# Reading a nanobody interface on an SGNH hydrolase-type esterase

The surface this nanobody covers combines two helices, a strand between them in sequence, and neighboring loops, with hydrophobic side chains set among charged ones. It belongs to an SGNH hydrolase-type esterase domain-containing protein from Aquisphaera giovannonii.

Target sequence: MLVAGDFADFVRVIRSRLPKTEIVFIGSSPAPVRWGQADKNRELNRLVREMALSMPRVTFVDAFDVPLGPDGQARPELFVEDRLHFSPEGYRLLADRVRPFLAD

Starting nanobody: QVQLVETGGGLVQPGGSLRLSCTASGFKVENHYNTWYRQAPGKQRELVAVIGSGGHGTNYTDSVRGRFTISRDNTKNMVYLQMNSLKPEDTAVYYCNVGDPYSWGQGTQVTVSS

Predicted complex (target, then binder):
């Protein structure tokens, strides 16, 4: 699992090789099999978003609610049988969320 | 503390124009993608416009492309949405934000009505 310090190290490594590139970081989403970690995911996403706000050309995309239904629970059909990895529809919804931040 | 405050909404006739303003504090708008969203009654909030960091690259949802223009003033730390040729379906509360957020301000109401 990514911790906030690992995010800062990741950005630093990218900047050492690609100092001007746009970084779009996709935050974590809760999987049904790991639903007990949803609160930790929210807190990690909050911390990473706040760190990113101080960094030039870094944009955080909070994909937390991509797999959630109206009841706030993960939609099982958006995951494959392991209840951890996105199905093709799950990946399509994630791609739709991220696409506006990748275009020039 | 990060804050974004939307202003400039109002009542206009179809075909009219409005300019929305977003005052940001707690971060520099020039460093990030800035966004406008809207939410019509009974509908889910939708992304309307995006402007990339450094002022490069804009994107719009299809229903507003060619009519709306997102821009920003880095000196004032403000983001704008110029809305021209307004239609009744543009009626909504408009929100600005940074990236893809989890929290929202009060927004500013835009009503397009005869």
């Amino acid at each position: 699992m990514l911790v906030a310090g690992d995010f800062a190290d990741f950005v630093r490594v990218i900047r050492s090789r690609l100092p001007k590139t746009e970084i779009v970081f996709i935050g974590s989403s809760p999987a049904p099999v790991r639903w007990g970690q949803a609160d930790k995911n929210r807190e990690l996403n909050r911390l990473v978003r706040e760190m990113a706000l101080s960094m030039p050309r870094v944009t955080f995309v909070d994909a937390f609610d991509v797999p959630l239904g109206p009841d706030g629970q993960a939609r099982p059909e958006l995951f494959v049988e392991d209840r951890l990895h996105f199905s093709p529809e799950g990946y399509r919804l994630l791609a739709d969320r991220v696409r506006p931040f990748l275009a020039d | 503390q990060v804050q974004l405050v939307e202003t400039g909404g109002g009542l206009v006739q179809p075909g009219g124009s409005l300019r929305l303003s977003c005052t940001a504090s707690g971060f520099k708008v020039e460093n990030h993608y800035n966004t406008w969203y809207r939410q019509a009654p009974g509908k889910q909030r939708e992304l309307v416009a995006v402007i990339g960091s450094g002022g490069h690259g804009t994107n719009y949802t299809d229903s507003v492309r060619g009519r709306f223009t997102i821009s920003r003033d880095n000196t004032k730390n403000m983001v704008y949405l110029q809305m021209n040729s307004l239609k009744p379906e543009d009626t909504a509360v408009y929100y600005c934000n940074v990236g893809d957020p989890y929290s929202w301000g009060q927004g500013t109401q835009v009503t397009v009505s005869s």

All structures here, and all verdicts on whether binding rises, falls or holds, come from computation rather than measurement. Numbering runs sequentially along each chain, without an antibody scheme. Mutations are always in the binder, and each variant is compared with the baseline, the best design so far.

## 1. H32->Y/P101->N

Binder H32, in CDR1, rests on target L53 and hydrogen-bonds to the backbone of L53 and V58. Binder P101, in CDR3, has no steady contact. Is this variant a predicted improvement?

No, it is a step backward, with no reliable pose. Tyrosine may be unable to reproduce histidine's hydrogen bonds, though losing proline could also matter.

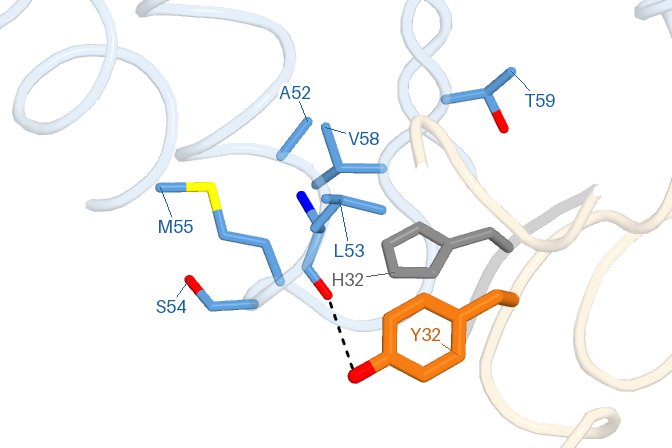
H32->Y near target L53 and V58, with the old side chain gray, the new one orange and target residues blue. Here and below, any dashes link polar atoms that lie close in one sampled model; the text goes by what most predictions agree on, which may be fewer bonds.

## 2. N31->T/G99->V/D100->E

Binder N31 touches target P56 and pairs backbones with R57. Binder G99 grazes target T59, F60 and F101. Binder D100 pairs backbones with target F60, contacts V61 and F101, and salt-bridges R97. Would predicted binding stay the same?

No, it decreases, and the placement becomes uncertain. Valine might crowd the target's strand, but none of the three mutations is isolated.

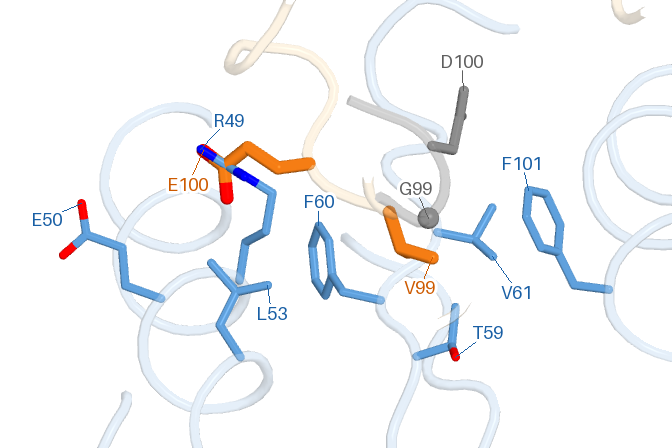
D100->E and G99->V near target T59, F60 and V61, with the variant laid onto the earlier pose.

## 3. G57->R/D100->S

Binder G57, in CDR2, has no steady contact, while D100 holds the salt bridge to target R97. Is the variant expected to bind less well?

No, it is predicted to bind better and becomes the baseline. Binder R57 reaches target A103, while binder S100 touches target V61 and D62 and hydrogen-bonds to D62's backbone. Removing a negative charge near D62 may help, as may the added CDR2 contact.

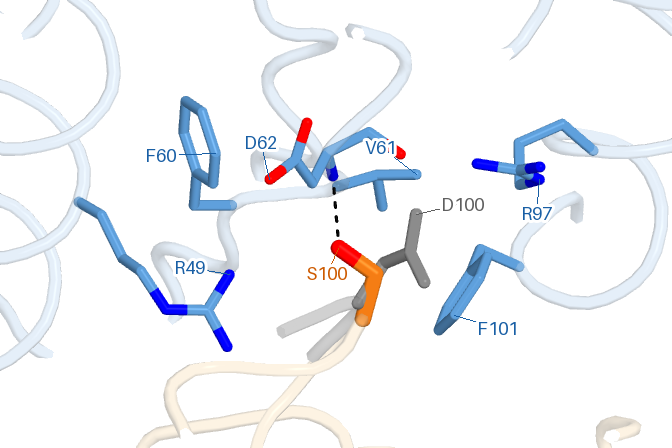
D100->S among target F60, V61, D62 and R97.

## 4. H32->Y/G52->F

Binder H32 bonds to the target backbone at L53 and V58, and binder G52 only brushes target E22. Would you predict a beneficial, detrimental or neutral change?

Detrimental: the model finds no dependable pose. Both variants with Y32 lose ground, which casts suspicion on it without clearing phenylalanine.

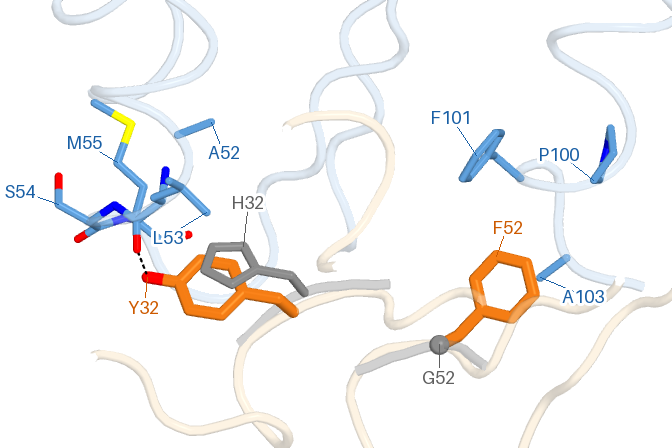
H32->Y and G52->F with target L53, M55, P100 and F101.

## 5. G52->L/S100->R

Binder G52 skims target E22, and binder S100 lies against target V61 and D62. Are these mutations likely to harm or help the complex?

They help greatly in the prediction, giving a new baseline. Binder R100 pairs backbones with target F60 and D62, lies along V61, D62 and R97, and salt-bridges D65, despite R97's like charge. Binder N97 gains a hydrogen bond to target R49, and binder Y102 reaches target R46. Hydrogen bonds from binder Y33 to target F101's backbone, and from binder S53's backbone to target E22, disappear.

Better pairing along the strand plausibly explains the gain. L52 has no steady contact, though it could help by shaping CDR2.

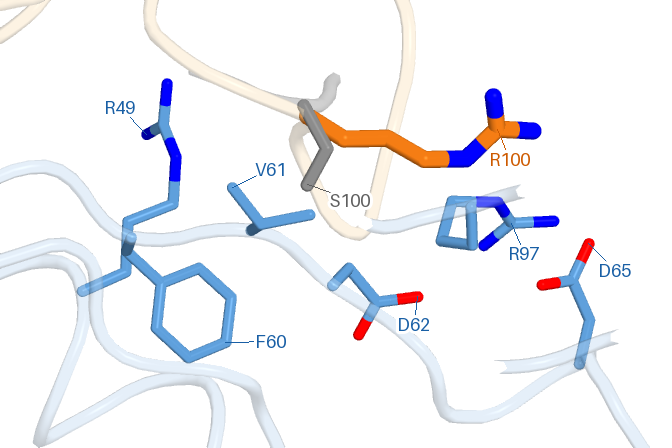
S100->R among target F60, D62, D65 and R97.

## 6. F27->G/V50->T

Binder F27 covers target L53, and binder V50 meets target F101. Does this variant improve on the baseline?

No, it is a large predicted step backward, without a trustworthy pose. Glycine removes an aromatic ring and threonine adds polarity, so both hydrophobic contacts may suffer.

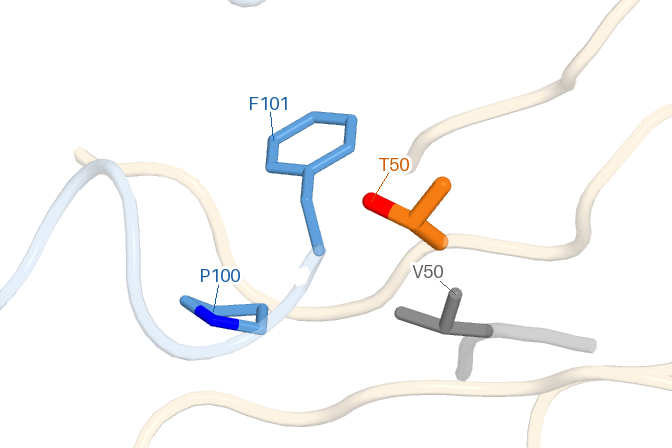
V50->T beside target P100 and F101.

## 7. V98->H/P101->I

Binder V98 sits against target L53, while binder P101 lightly touches target R49 and D62. If only these changed, would predicted binding hold steady?

No, it drops sharply, and no clear pose emerges. Histidine may be too bulky beside L53, or CDR3 may need proline's rigidity.

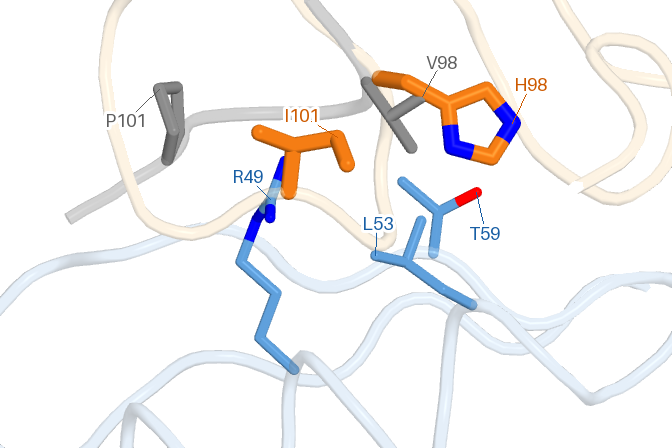
V98->H and P101->I near target R49, L53 and T59, with the variant laid onto the earlier pose.

## 8. Y33->E/G99->E/Y102->L

Binder Y33 contacts target E22, V24 and F101 and holds T59 through packing and a backbone hydrogen bond. Binder G99 grazes the target's strand, and Y102 leans on target R46 and R49. Would this variant bind less well?

Yes, far less well by prediction, with its position unresolved. The glutamates bring negative charge toward target E22 and the hydrophobic F101, a plausible cost that obscures leucine's effect.

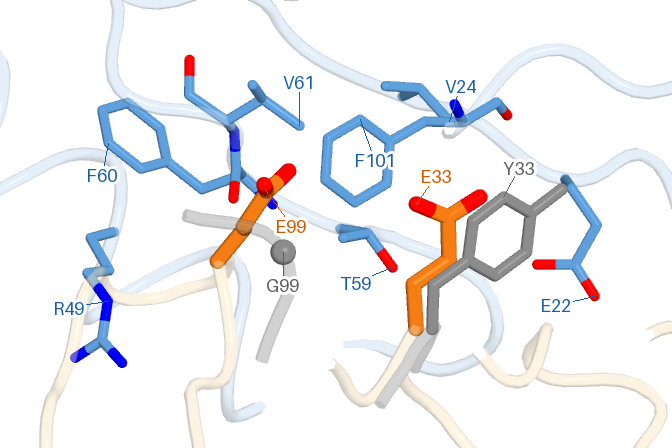
Y33->E and G99->E near target E22, T59 and F101, with the variant laid onto the earlier pose.

## 9. F27->R/L52->S/R57->K

Binder F27 rests on target L53, binder L52 has no steady partner, and binder R57 now salt-bridges target D104. Is this set beneficial, detrimental or neutral?

It is predicted to be strongly detrimental, and the nanobody docks differently. Binder R27 has no lasting contact. Binder S52 touches target P100 and hydrogen-bonds to D104, while binder K57 meets target P100 and the like-charged R99. Losing the ring over L53 may allow the shift.

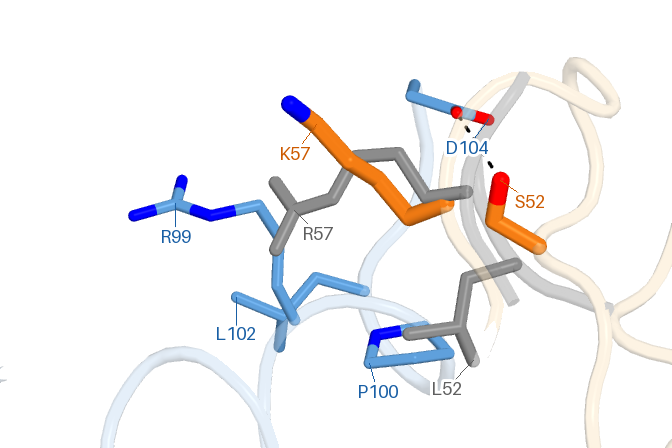
R57->K and L52->S near target R99, P100 and D104, with the old binder laid onto the new pose.

## 10. F27->L/N31->I

In CDR1, F27 contacts target L53, and N31 lies against target P56 and R57. Should these hydrophobic replacements harm or help?

The predicted harm is large, and the pose is unreliable. Leucine may not replace a flat ring, or branched isoleucine may disturb backbone pairing with target R57.

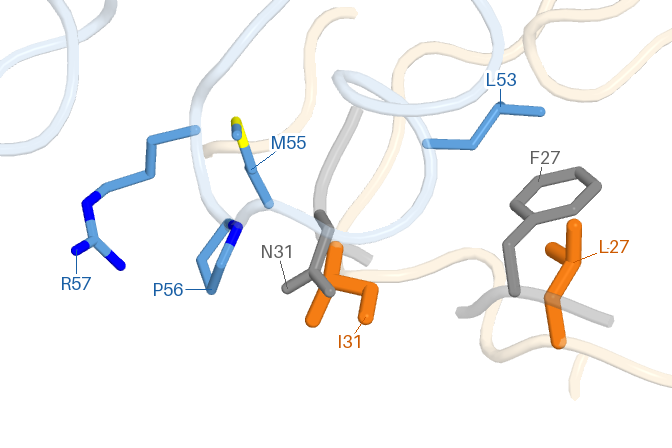
N31->I and F27->L near target L53, P56 and R57.

## 11. V50->I/R57->K/Y102->L

Binder V50 touches target F101, binder R57 pairs with target D104, and binder Y102 lies on target R46 and R49. Is the variant an improvement?

Yes, predicted binding improves, and it becomes the baseline. Binder I50 spans target P100 and F101. Binder L102 keeps target R46 and R49 and adds N45, F60 and D62. Binder K57 scarcely reaches target D104, so broader packing may outweigh the lost salt bridge. K57 and L102 also appear in earlier losing variants, suggesting that their companions caused those losses.

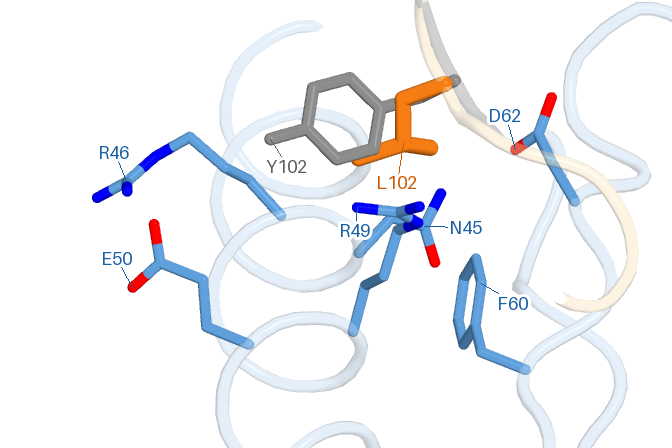
Y102->L among target N45, R46, R49, F60 and D62.

## 12. K57->S/R100->T/P101->L

Binder K57 and P101 make only glancing contacts, while R100 pairs backbones with target F60 and D62. Would binding be expected to remain the same?

No, predicted binding falls steeply, with no settled pose. Threonine cannot match arginine's reach, but serine is also short and belongs to an earlier improvement, so losing proline is another suspect.

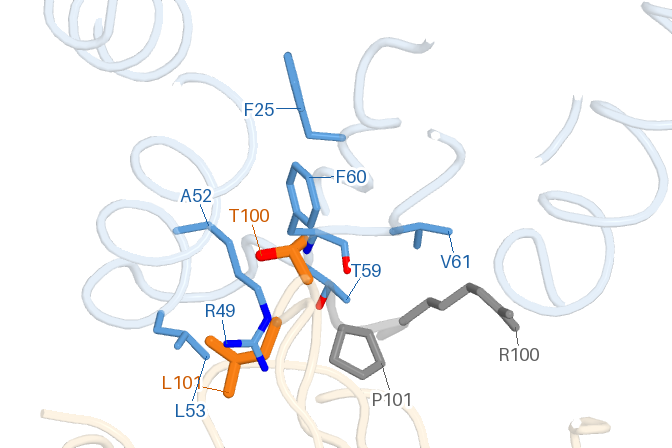
R100->T and P101->L near target R49, F60 and V61, with the variant laid onto the earlier pose.

## 13. I50->W/P101->I

Binder I50 covers target P100 and F101, and binder P101 brushes target R49 and D62. Would the variant bind less well?

Yes, much less well in the model, which cannot place it with confidence. Tryptophan may overfill the space, and every variant lacking binder P101 has lost ground.

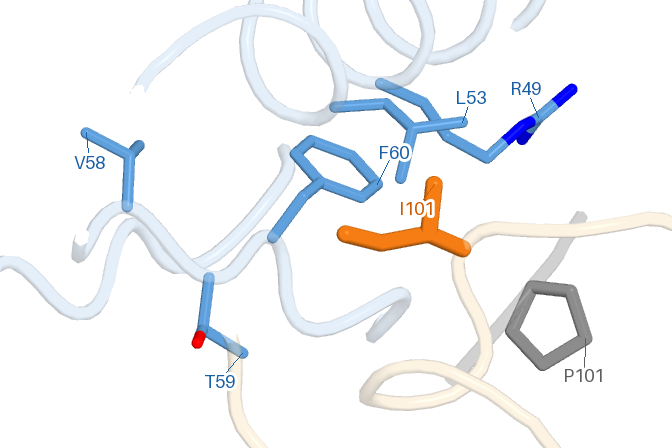
P101->I near target R49, L53 and F60.

## 14. Y33->I/I50->R

Binder Y33 contacts target E22, V24, T59 and F101, and binder I50 adjoins target P100 and F101. Beneficial, detrimental or neutral?

Neutral by prediction, so the baseline stays. Binder I33 loses target V24 but keeps the other contacts, including the backbone bond to T59. Binder R50 hydrogen-bonds to the backbone of target P100 and L102, perhaps compensating for lost packing.

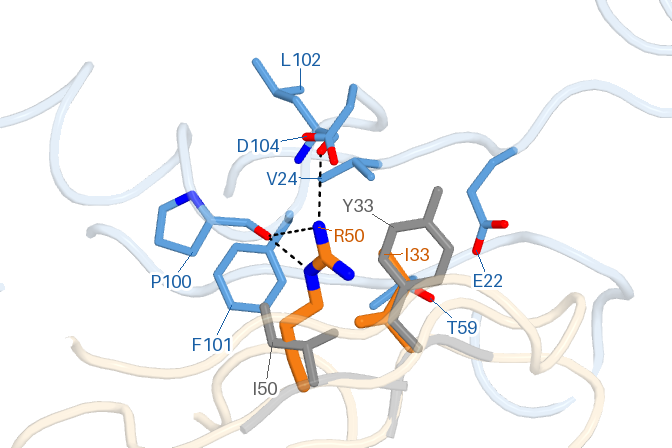
Y33->I and I50->R near target T59, P100, F101 and L102.

## 15. H32->M/G54->K

Binder H32 hydrogen-bonds to the backbone of target L53 and V58, while binder G54 just reaches target E22. Is this pair harmful or helpful?

It is computed to be very harmful, leaving no credible pose. Methionine cannot supply histidine's hydrogen bonds, and lysine may strain the CDR2 turn despite the nearby acid.

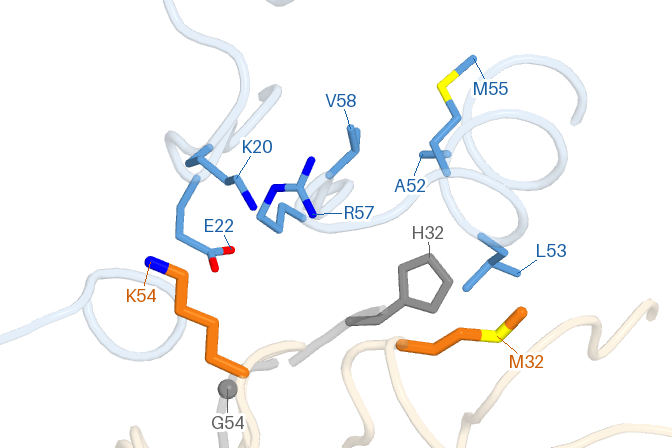
H32->M and G54->K near target E22, L53 and V58.

## 16. N31->G/G54->S

Binder N31 contacts target P56 and R57, and binder G54 lies at the edge of target E22. Does this variant beat the baseline?

No, it is a major predicted setback. Binder G31 only grazes target P56 and R57, and S54 has no steady contact. Binder Y33 also loses target V24 and its backbone bond to T59, suggesting that CDR1 loosens as a whole.

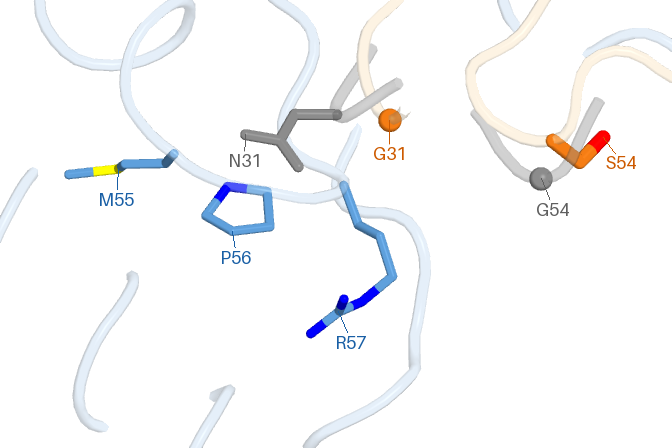
N31->G and G54->S with target M55, P56 and R57.

## 17. G54->L/V98->L

Binder G54 brushes target E22, and binder V98 touches target L53. Would these leucines leave predicted binding unchanged?

No, it decreases greatly, and the pose is uncertain. Leucine may crowd L53 or distort CDR2, but the contacts cannot distinguish these explanations.

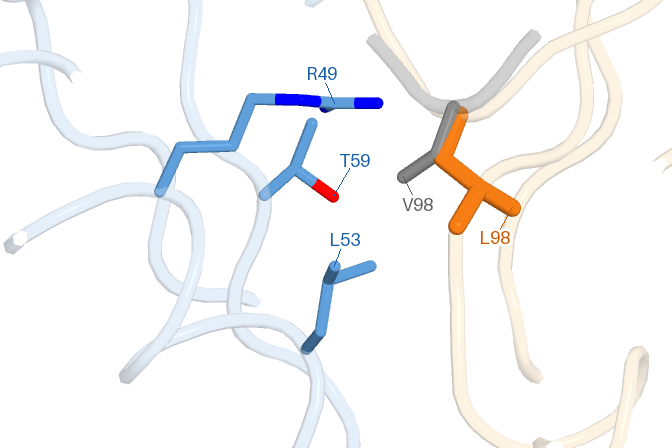
V98->L near target R49, L53 and T59.

## The resulting design

The best design is variant 11, carrying V50->I/G52->L/G57->K/D100->R/Y102->L. It has a confidently modelled interface and is predicted to bind far better than the start.

Final sequence: QVQLVETGGGLVQPGGSLRLSCTASGFKVENHYNTWYRQAPGKQRELVAIILSGGHKTNYTDSVRGRFTISRDNTKNMVYLQMNSLKPEDTAVYYCNVGRPLSWGQGTQVTVSS

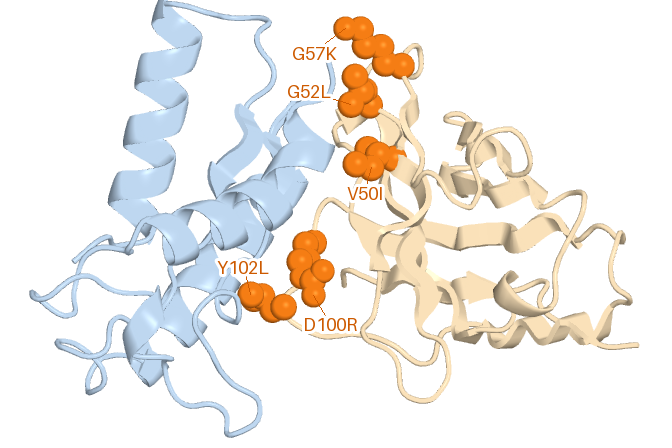
The final complex, with the target pale blue, the binder pale orange and side chains that differ from the start as orange spheres.

## What this target wants

Because mutations always come in groups, each preference is an inference. The predictions favor enclosing target L53 with binder V2, F27, H32 and a compact V98, keeping histidine's hydrogen bonds. They also favor backbone pairing, from binder N31 and Y33 to target R57 and T59, and from binder R100 to target F60 and D62. Arginine suits position 100, though its salt bridge to target D65 does not persist in the final model.

Binder L102 fits beside target R46 and R49, and binder I50 covers target P100 and F101. Isoleucine at binder position 33 with arginine at 50 does about as well as the final pair. Binder L52 and K57 have no clear contact role.

The predictions discourage replacing binder F27, N31 or H32, enlarging V98, or bringing acids into positions 33 and 99. They also favor keeping binder G54, G99 and P101, which hardly touch the target but may hold the loops in shape.